Side-chain swaps in a minibinder against RsfB

A binder at this site has to meet several kinds of chemistry at once: a strand with backbone groups available for hydrogen bonding, nonpolar side chains around it, a helix bearing both charges, and a tail rich in proline and tryptophan. The target is the anti-sigma-F factor antagonist RsfB from Amycolatopsis, and the binder is a 93-residue miniprotein. However plausible they look, all structures and binding effects here are computed, not measured.

Target sequence: MHSNAPPLSLTVVCPLGRPVTTLTRTAKSTVVSLAGDLDAADVRRLRRIVSGELGLRPPALLVDLTDVPFCSARVLKFLAEQADDARAVGVRFAVVAQQRAVLRPLALLGLDRVLPVVGSLDEAVLNARTRRRTAQPIAPPPWLKRTRPLWTNPP

Starting binder: MEKITKAVFKVPYEAALRILEMFETEEVKKKGILPLLVKTSAGHWYLFNFVFKNKSVYVYVIGPNADEREEEIKEALRQLFGDKNAKIEYIKQ

A model of the two together, with the target as the first chain:
């Protein structure tokens, strides 16, 4: 038994480009969180992220669309394909969404039968493991504003 | 309170290319710099700027006491690369 070392975890956010993508890896799950509209042009990048994470065989892979106000049919079909791929390799897969912008197109496309959807990260965590953990929206560290001109972009 | 400092690491080119492919946008592609905000297992946030120079990749790390947390940052880079044996060199300034 141990208790002194923190559990391994990694959270990664790329601040350039849209939609804003946050990747959170823990021993229990990987969560890909997206903020902003998702259209067909985003599928190529999402495939690279999701396929890469499936290659690591996490116990669960969750795609959190809570902050996505619009999601195209191409993205939803892509996520349904990823659910099939995840099942084939033994990875639990689900989308986190409550909004009509996601749920309505899924139903219209007939994808609600094949793409698992849960209403919150808390619900997804309970289905994958025992204890509730709240995934919070990622805010940039306050000091980032002070260092941005040095590292990210010239004027 | 903690000081925001800098640390520089040299990382394996192929591992960094895989990361670039996951997050590449038109802006990143043109600049040759990939910025990532990374929260480590110890709970600290850093800015990791991946800079691709010829056939070498350097990660400029900015964050709380970054120059004193070499092993924490190396571990975060290995977790990011998915390779616990990644050869990462801390560049003393």
């Amino acid at each position: 038994m141990h208790s002194n070392a923190p559990p391994l975890s990694l959270t990664v956010v790329c601040p350039l480009g849209r939609p804003v993508t946050t990747l959170t890896r823990t021993a229990k799950s990987t969560v890909v969180s997206l903020a902003g509209d998702l259209d067909a042009a985003d599928v190529r990048r999402l495939r690279r992220i999701v396929s890469g994470e499936l290659g690591l065989r996490p116990p669960a892979l969750l795609v959190d669309l809570t902050d996505v106000p619009f999601c195209s049919a191409r993205v939803l079909k892509f996520l349904a394909e990823q659910a099939d791929d995840a099942r084939a390799v033994g990875v639990r897969f689900a989308v986190v969404a409550q909004q009509r912008a996601v749920l309505r197109p899924l139903a219209l496309l007939g994808l609600d039968r094949v793409l698992p959807v849960v209403g919150s990260l808390d619900e997804a965590v309970l289905n994958a493991r025992t204890r509730r953990r709240t995934a919070q929206p990622i805010a940039p560290p306050p000091w980032l504003k002070r260092t941005r001109p040095l590292w990210t972009n010239p004027p | 309170m903690e000081k925001i400092t800098k640390a520089v690491f040299k990382v394996p080119y192929e591992a960094a290319l895989r990361i670039l492919e996951m997050f590449e946008t038109e802006e990143v592609k043109k600049k040759g710099i990939l910025p990532l905000l990374v929260k480590t297992s110890a709970g600290h946030w850093y800015l990791f700027n991946f800079v691709f120079k010829n056939k070498s990749v350097y990660v400029y790390v900015i964050g709380p006491n970054a120059d004193e947390r070499e092993e924490e940052i190396k571990e975060a880079l290995r977790q990011l690369f998915g390779d616990k044996n990644a050869k990462i060199e801390y560049i003393k300034q």

At the start, the binder's second strand and the following loop lie along the target strand, with backbone hydrogen bonds from binder Leu37, Lys39 and Ser41 to target Val13, Thr11 and Ser9. Binder Trp45 touches both that strand and the tail. Every swap is in the binder, and each design is built on and compared with the template, meaning the best design so far.

Computed against the starting template, I4E with I62F is flat for binding. In the binder's first strand, Ile4 rests on target Trp143, while Glu4 finds no lasting partner. In the fourth strand, position 62 trades a glancing contact with target Trp143 for one with Asn153. Both positions appear peripheral, and neither swap is kept.

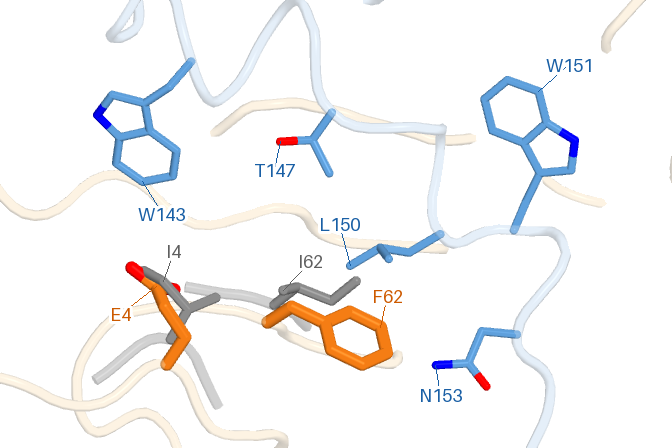
I62F and I4E with target Trp143, Trp151 and Asn153, showing old side chains in gray, new ones in orange and target residues in blue. Each close-up shows one of several predicted models, with close polar atoms joined by dashes; the text goes by what most predictions agree on, which may be fewer bonds.

Basically, N49I with G82A pushes predicted binding upward. Binder Asn49, in the third strand, touches target Trp151, and isoleucine reaches Leu150 as well. Binder Gly82, in a loop, has no stable contact, whereas alanine sets its methyl group against target Leu56. Added nonpolar contact is a likely reason, though the credit cannot be divided. This design becomes the template.

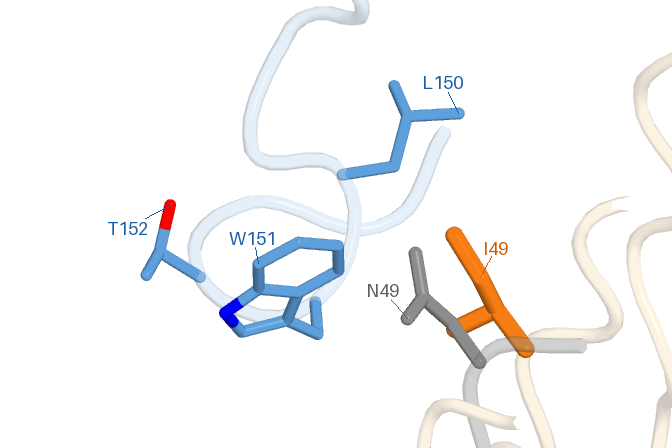
N49I with target Leu150, Trp151 and Thr152.

The variant with W45T and L80A is predicted to be a far weaker binder than the template. Binder Trp45, in the third strand, spans target Thr11, Val13, Ile138 and Pro141; threonine retains only Pro141. In the binder's third helix, Ala80 still meets target Leu10 but lacks the backbone hydrogen bond that Leu80 makes to target Arg25. The whole binder shifts. Removing so much bulk probably unseats it, but either swap could be responsible, and both are dropped.

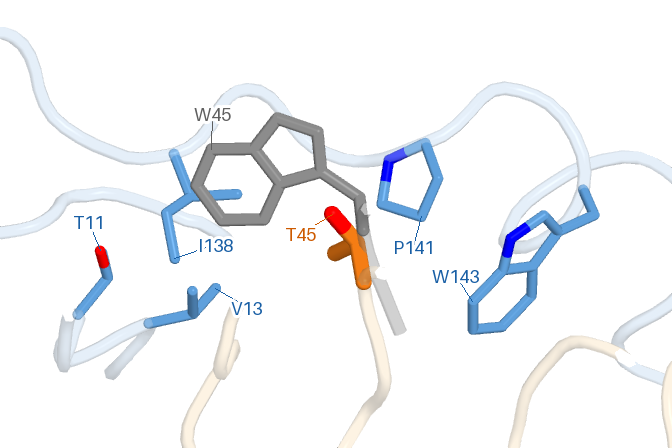
W45T with target Thr11, Val13, Ile138 and Pro141.

With V38L, the binder is expected to bind about as tightly as the template. Binder Val38, on the pairing strand, sits against target Val12, and the longer leucine also reaches Leu10. Next door, binder Leu37 loses its packing against target Val13, so the changes may cancel. Valine stays.

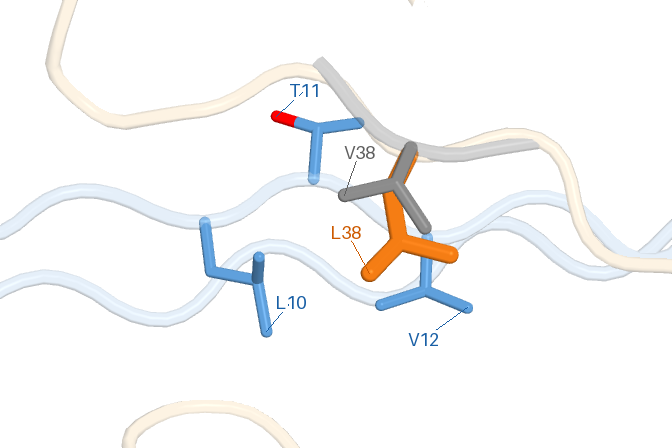
V38L with target Leu10, Thr11 and Val12.

Computed against the template, E21D with Y60E is positive for binding. In the binder's first helix, Glu21 only grazes target Arg48, while the shorter aspartate settles against it in a salt bridge. In the fourth strand, binder Tyr60 touches target Pro155 and hydrogen-bonds to its backbone; glutamate gives that up. The new charge pair is a plausible source of the gain, but neither swap is tested alone. Both enter the template.

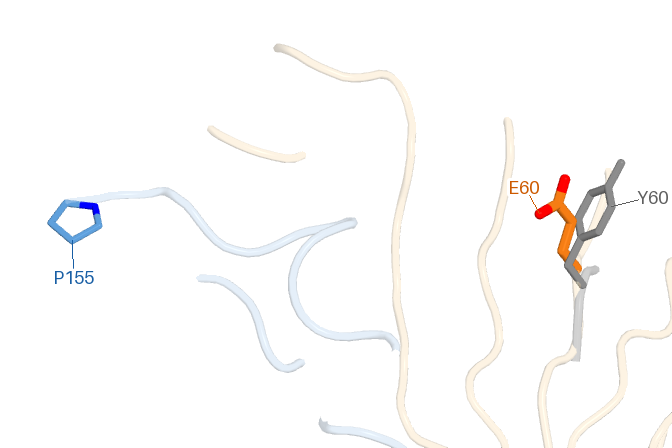
Y60E with target Pro155.

Basically, P35F with L80Q pushes predicted binding sharply downward. In the template, binder Pro35 on the pairing strand nestles among target Pro15, Leu16 and Trp151, and binder Leu80 covers target Leu10 and Val12. The variant cannot be placed reliably on the target, so there are no new contacts to read. Losing proline's shape or putting an amide on a nonpolar patch could each be costly. The template stands.

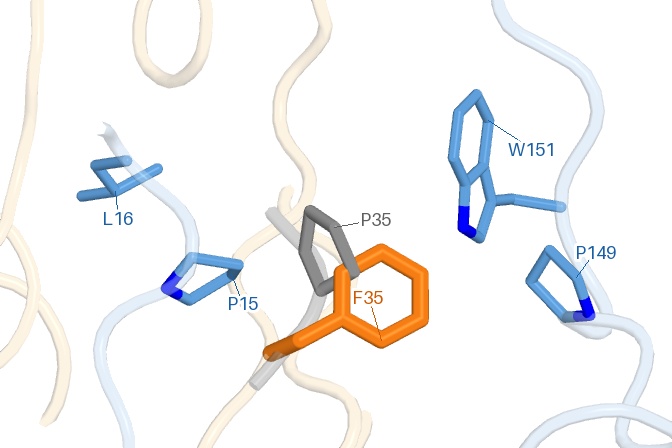
P35F with target Pro15, Leu16, Pro149 and Trp151.

The M22R variant is modelled as a stronger binder than the template. Binder Met22, in the first helix, leans on target Ile49. Arginine keeps that contact, lies against target Gly52, hydrogen-bonds to its backbone and forms a salt bridge with target Glu53. A long hydrocarbon stem with a charged tip seems to suit this helix, enough to outweigh the nearby positive charge of target Arg25 and the lost packing of binder Asp21 against target Arg48. The swap is carried forward.

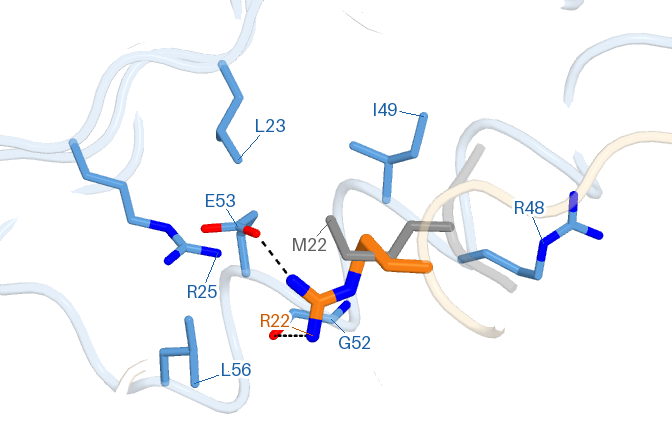
M22R with target Arg25, Ile49, Gly52 and Glu53.

With Y46I, the binder is expected to bind much less tightly. Binder Tyr46, in the third strand, merely brushes target Trp143. Isoleucine engages target Pro141, Trp143 and Leu144, but the binder moves, and its Pro35, Trp45 and Gln79 lose contact with target Trp151, Thr11 and Leu10, respectively. Tyrosine may support the binder's own structure in a way that positions the interface. It is retained.

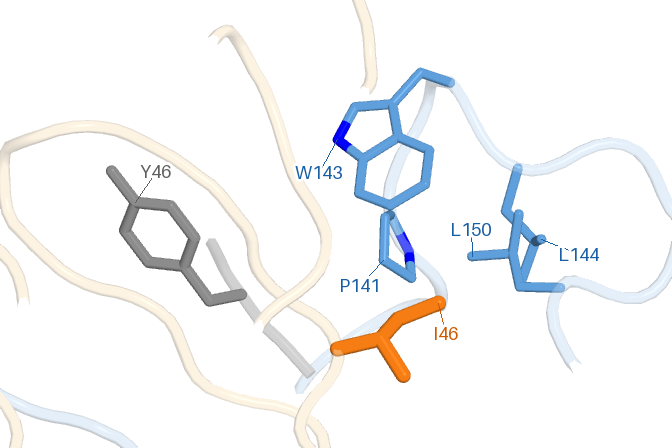
Y46I with target Pro141, Trp143 and Leu144.

Computed against the template, E27I with L37F is flat for binding. Position 27, in the binder's second helix, touches target Leu16 with either side chain. Binder Leu37 lies against target Pro140, Pro141 and Leu144; phenylalanine gives up Pro141, adds Val13, Pro15 and Trp151, and preserves the backbone hydrogen bond. The ring seems to fit, but its wider reach brings no evident benefit. Neither swap is adopted.

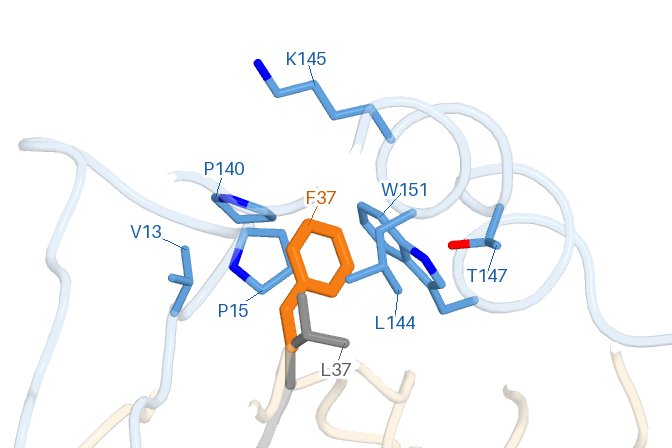
L37F with target Val13, Pro15, Pro140, Leu144 and Trp151.

Basically, L37N with K39S pushes modelled binding downward. Both binder positions keep their backbone hydrogen bonds to the target strand, but Asn37 loses leucine's hold on target Pro140, Pro141 and Leu144. A short polar side chain is probably a poor match for that nonpolar stretch, although the loss of binder Lys39 may also contribute. Both swaps are discarded.

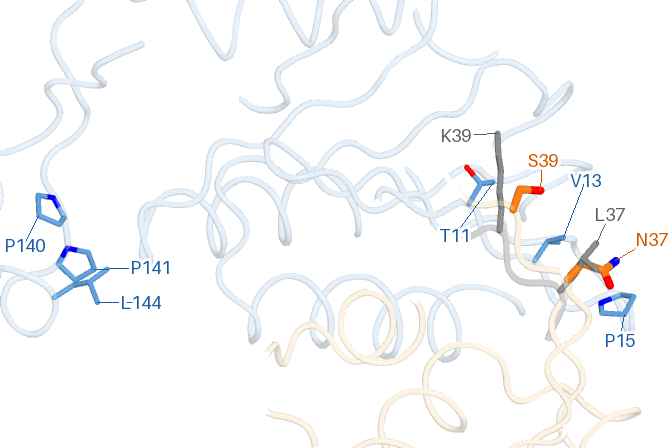
L37N and K39S with target Thr11, Val13, Pro140, Pro141 and Leu144.

The K39M variant is predicted to be a weaker binder than the template. Methionine keeps lysine's backbone hydrogen bond to target Thr11 and adds packing against the same residue, so the contacts do not explain the decline. Lysine's charge may matter in some less direct way, and it stays.

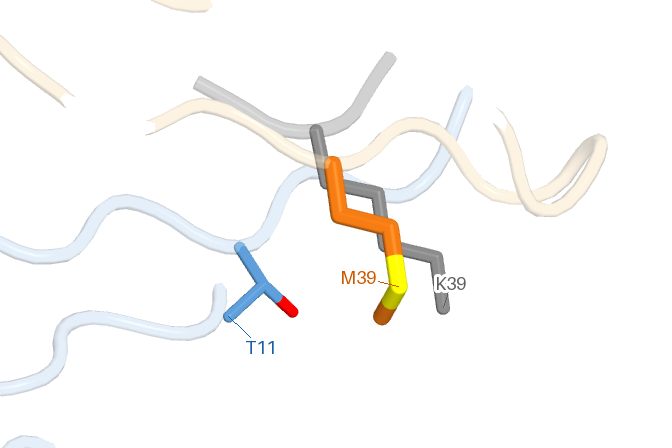
K39M with target Thr11.

With E24G and L37F, the binder is expected to bind about as tightly as before. Binder Glu24, in a loop, hydrogen-bonds to target Arg48 through its backbone, which glycine also does. Binder Phe37 again extends to target Val13, Pro15 and Trp151 while leaving Pro141. The same result with a different companion swap suggests that phenylalanine is simply tolerated. The template is unchanged.

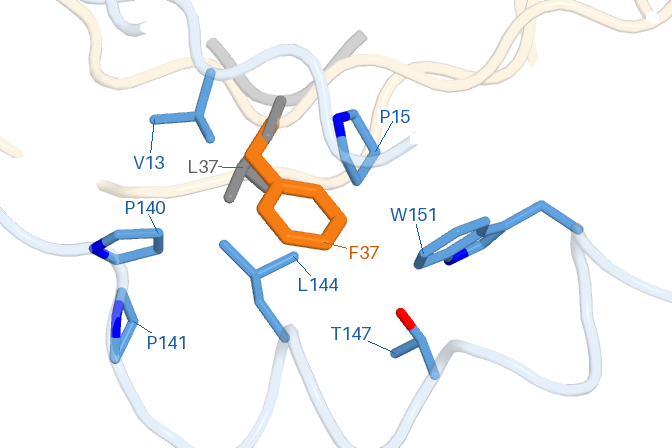
L37F with target Val13, Pro15, Pro141, Leu144 and Trp151.

Computed against the template, A76M is negative for binding. Binder Ala76, in the third helix, scarcely reaches target Leu10. Methionine makes full contact, but binder Val38 loses its own contact with that leucine, and contacts around the first helix rearrange. The larger side chain may be displacing a neighbour instead of filling empty space. Alanine is kept.

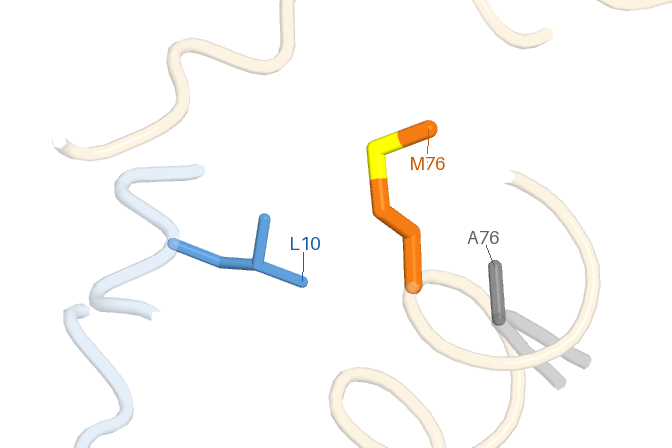
A76M with target Leu10.

Basically, P35F with L37Q pushes predicted binding downward. Binder Phe35 keeps proline's contacts with target Pro15 and Leu16 but exchanges Trp151 for Pro149. Binder Gln37 maintains the strand pairing, trades target Pro141 for Pro15 and adds a hydrogen bond to the backbone of target Leu144. That bond may not repay the cost of an amide in nonpolar surroundings, or the missing proline may be the problem. Neither swap is kept.

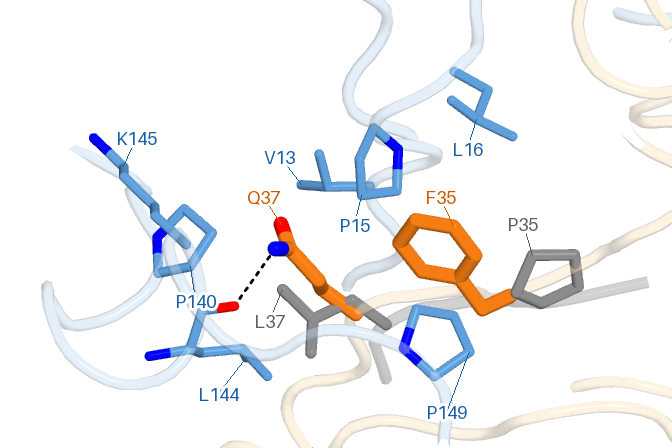
L37Q and P35F with target Pro15, Leu16, Pro140, Leu144 and Pro149.

The variant with L47W and Q79N is essentially no different from the template in predicted binding. In the binder's third strand, Leu47 touches target Trp151; tryptophan instead meets Pro15, Leu144, Arg148 and Pro149 and hydrogen-bonds to the Leu144 backbone. In the third helix, binder Asn79 keeps glutamine's contact with target Leu10 and its backbone hydrogen bond to target Arg25. The added contacts yield no clear gain, so the template stays.

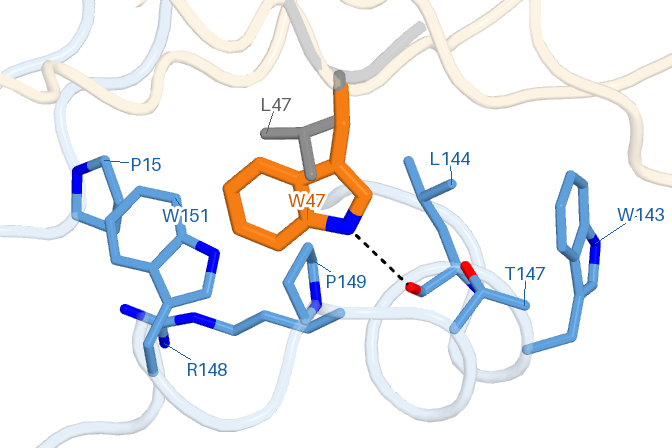
L47W with target Pro15, Leu144, Arg148, Pro149 and Trp151.

With T40L and Y46M, the binder is expected to bind far less tightly. Binder Thr40, on the pairing strand, and Tyr46 only skim target Ser9 and Trp143, respectively. Leucine now meets target Leu10, and methionine meets target Leu16, Trp143 and Leu144. The binder shifts, however, breaking the hydrogen bond from its Ser41 side chain to target Ser9 and parting its Pro35 from target Trp151. This echoes Y46I and suggests that the tyrosine matters, though T40L may share the blame. Both are dropped.

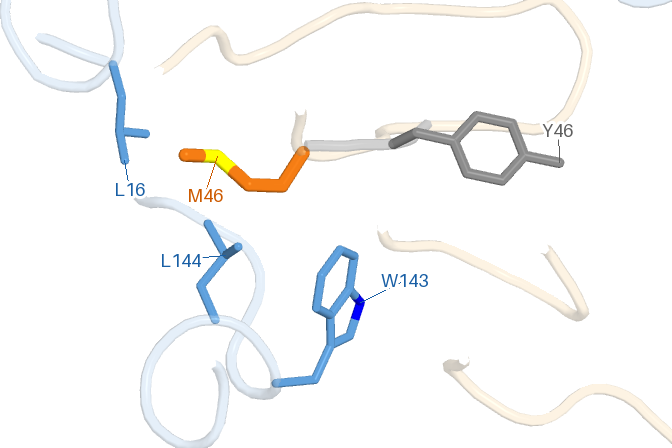
Y46M with target Leu16, Trp143 and Leu144, the old binder laid onto the new pose.

The best design overall is the template reached with M22R, which also carries E21D, N49I, Y60E and G82A. It is predicted to bind far better than the start, and its interface is modelled with confidence.

Final binder: MEKITKAVFKVPYEAALRILDRFETEEVKKKGILPLLVKTSAGHWYLFIFVFKNKSVYVEVIGPNADEREEEIKEALRQLFADKNAKIEYIKQ

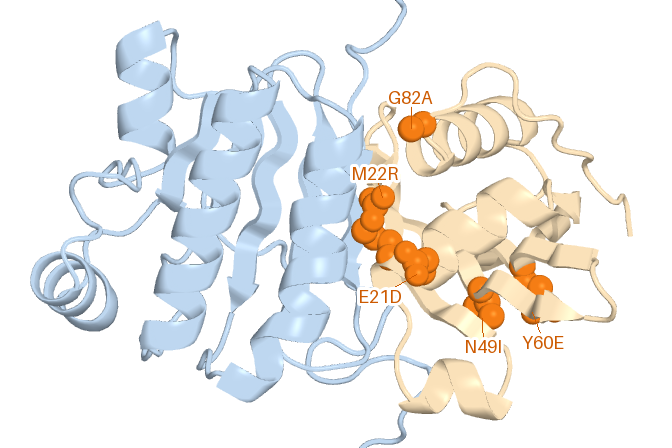
The whole final complex, with the target in pale blue, the binder in pale orange and side chains that differ from the start as orange spheres.

The predictions favor a binder that pairs its backbone at positions 37, 39 and 41 with the target strand and surrounds that pairing with nonpolar side chains. Leucine or phenylalanine serves at binder position 37, and valine or leucine at 38, while lysine is preferred at 39. Binder Pro35, Trp45 and Leu80 look worth keeping, although the evidence comes from paired swaps. The same caution applies to isoleucine at 49 against the target's tail and alanine at 82 against target Leu56. Facing the target helix, the predictions favor complementary charge: binder Arg22 for target Glu53 and, less certainly, binder Asp21 near target Arg48, a swap made only together with Y60E.

They also favor keeping binder Tyr46 and a small side chain at 76, even though both hardly touch the target. Polar residues at 37 and 80 appear best avoided, as do swaps that gain local contacts while moving the binder off those it already has.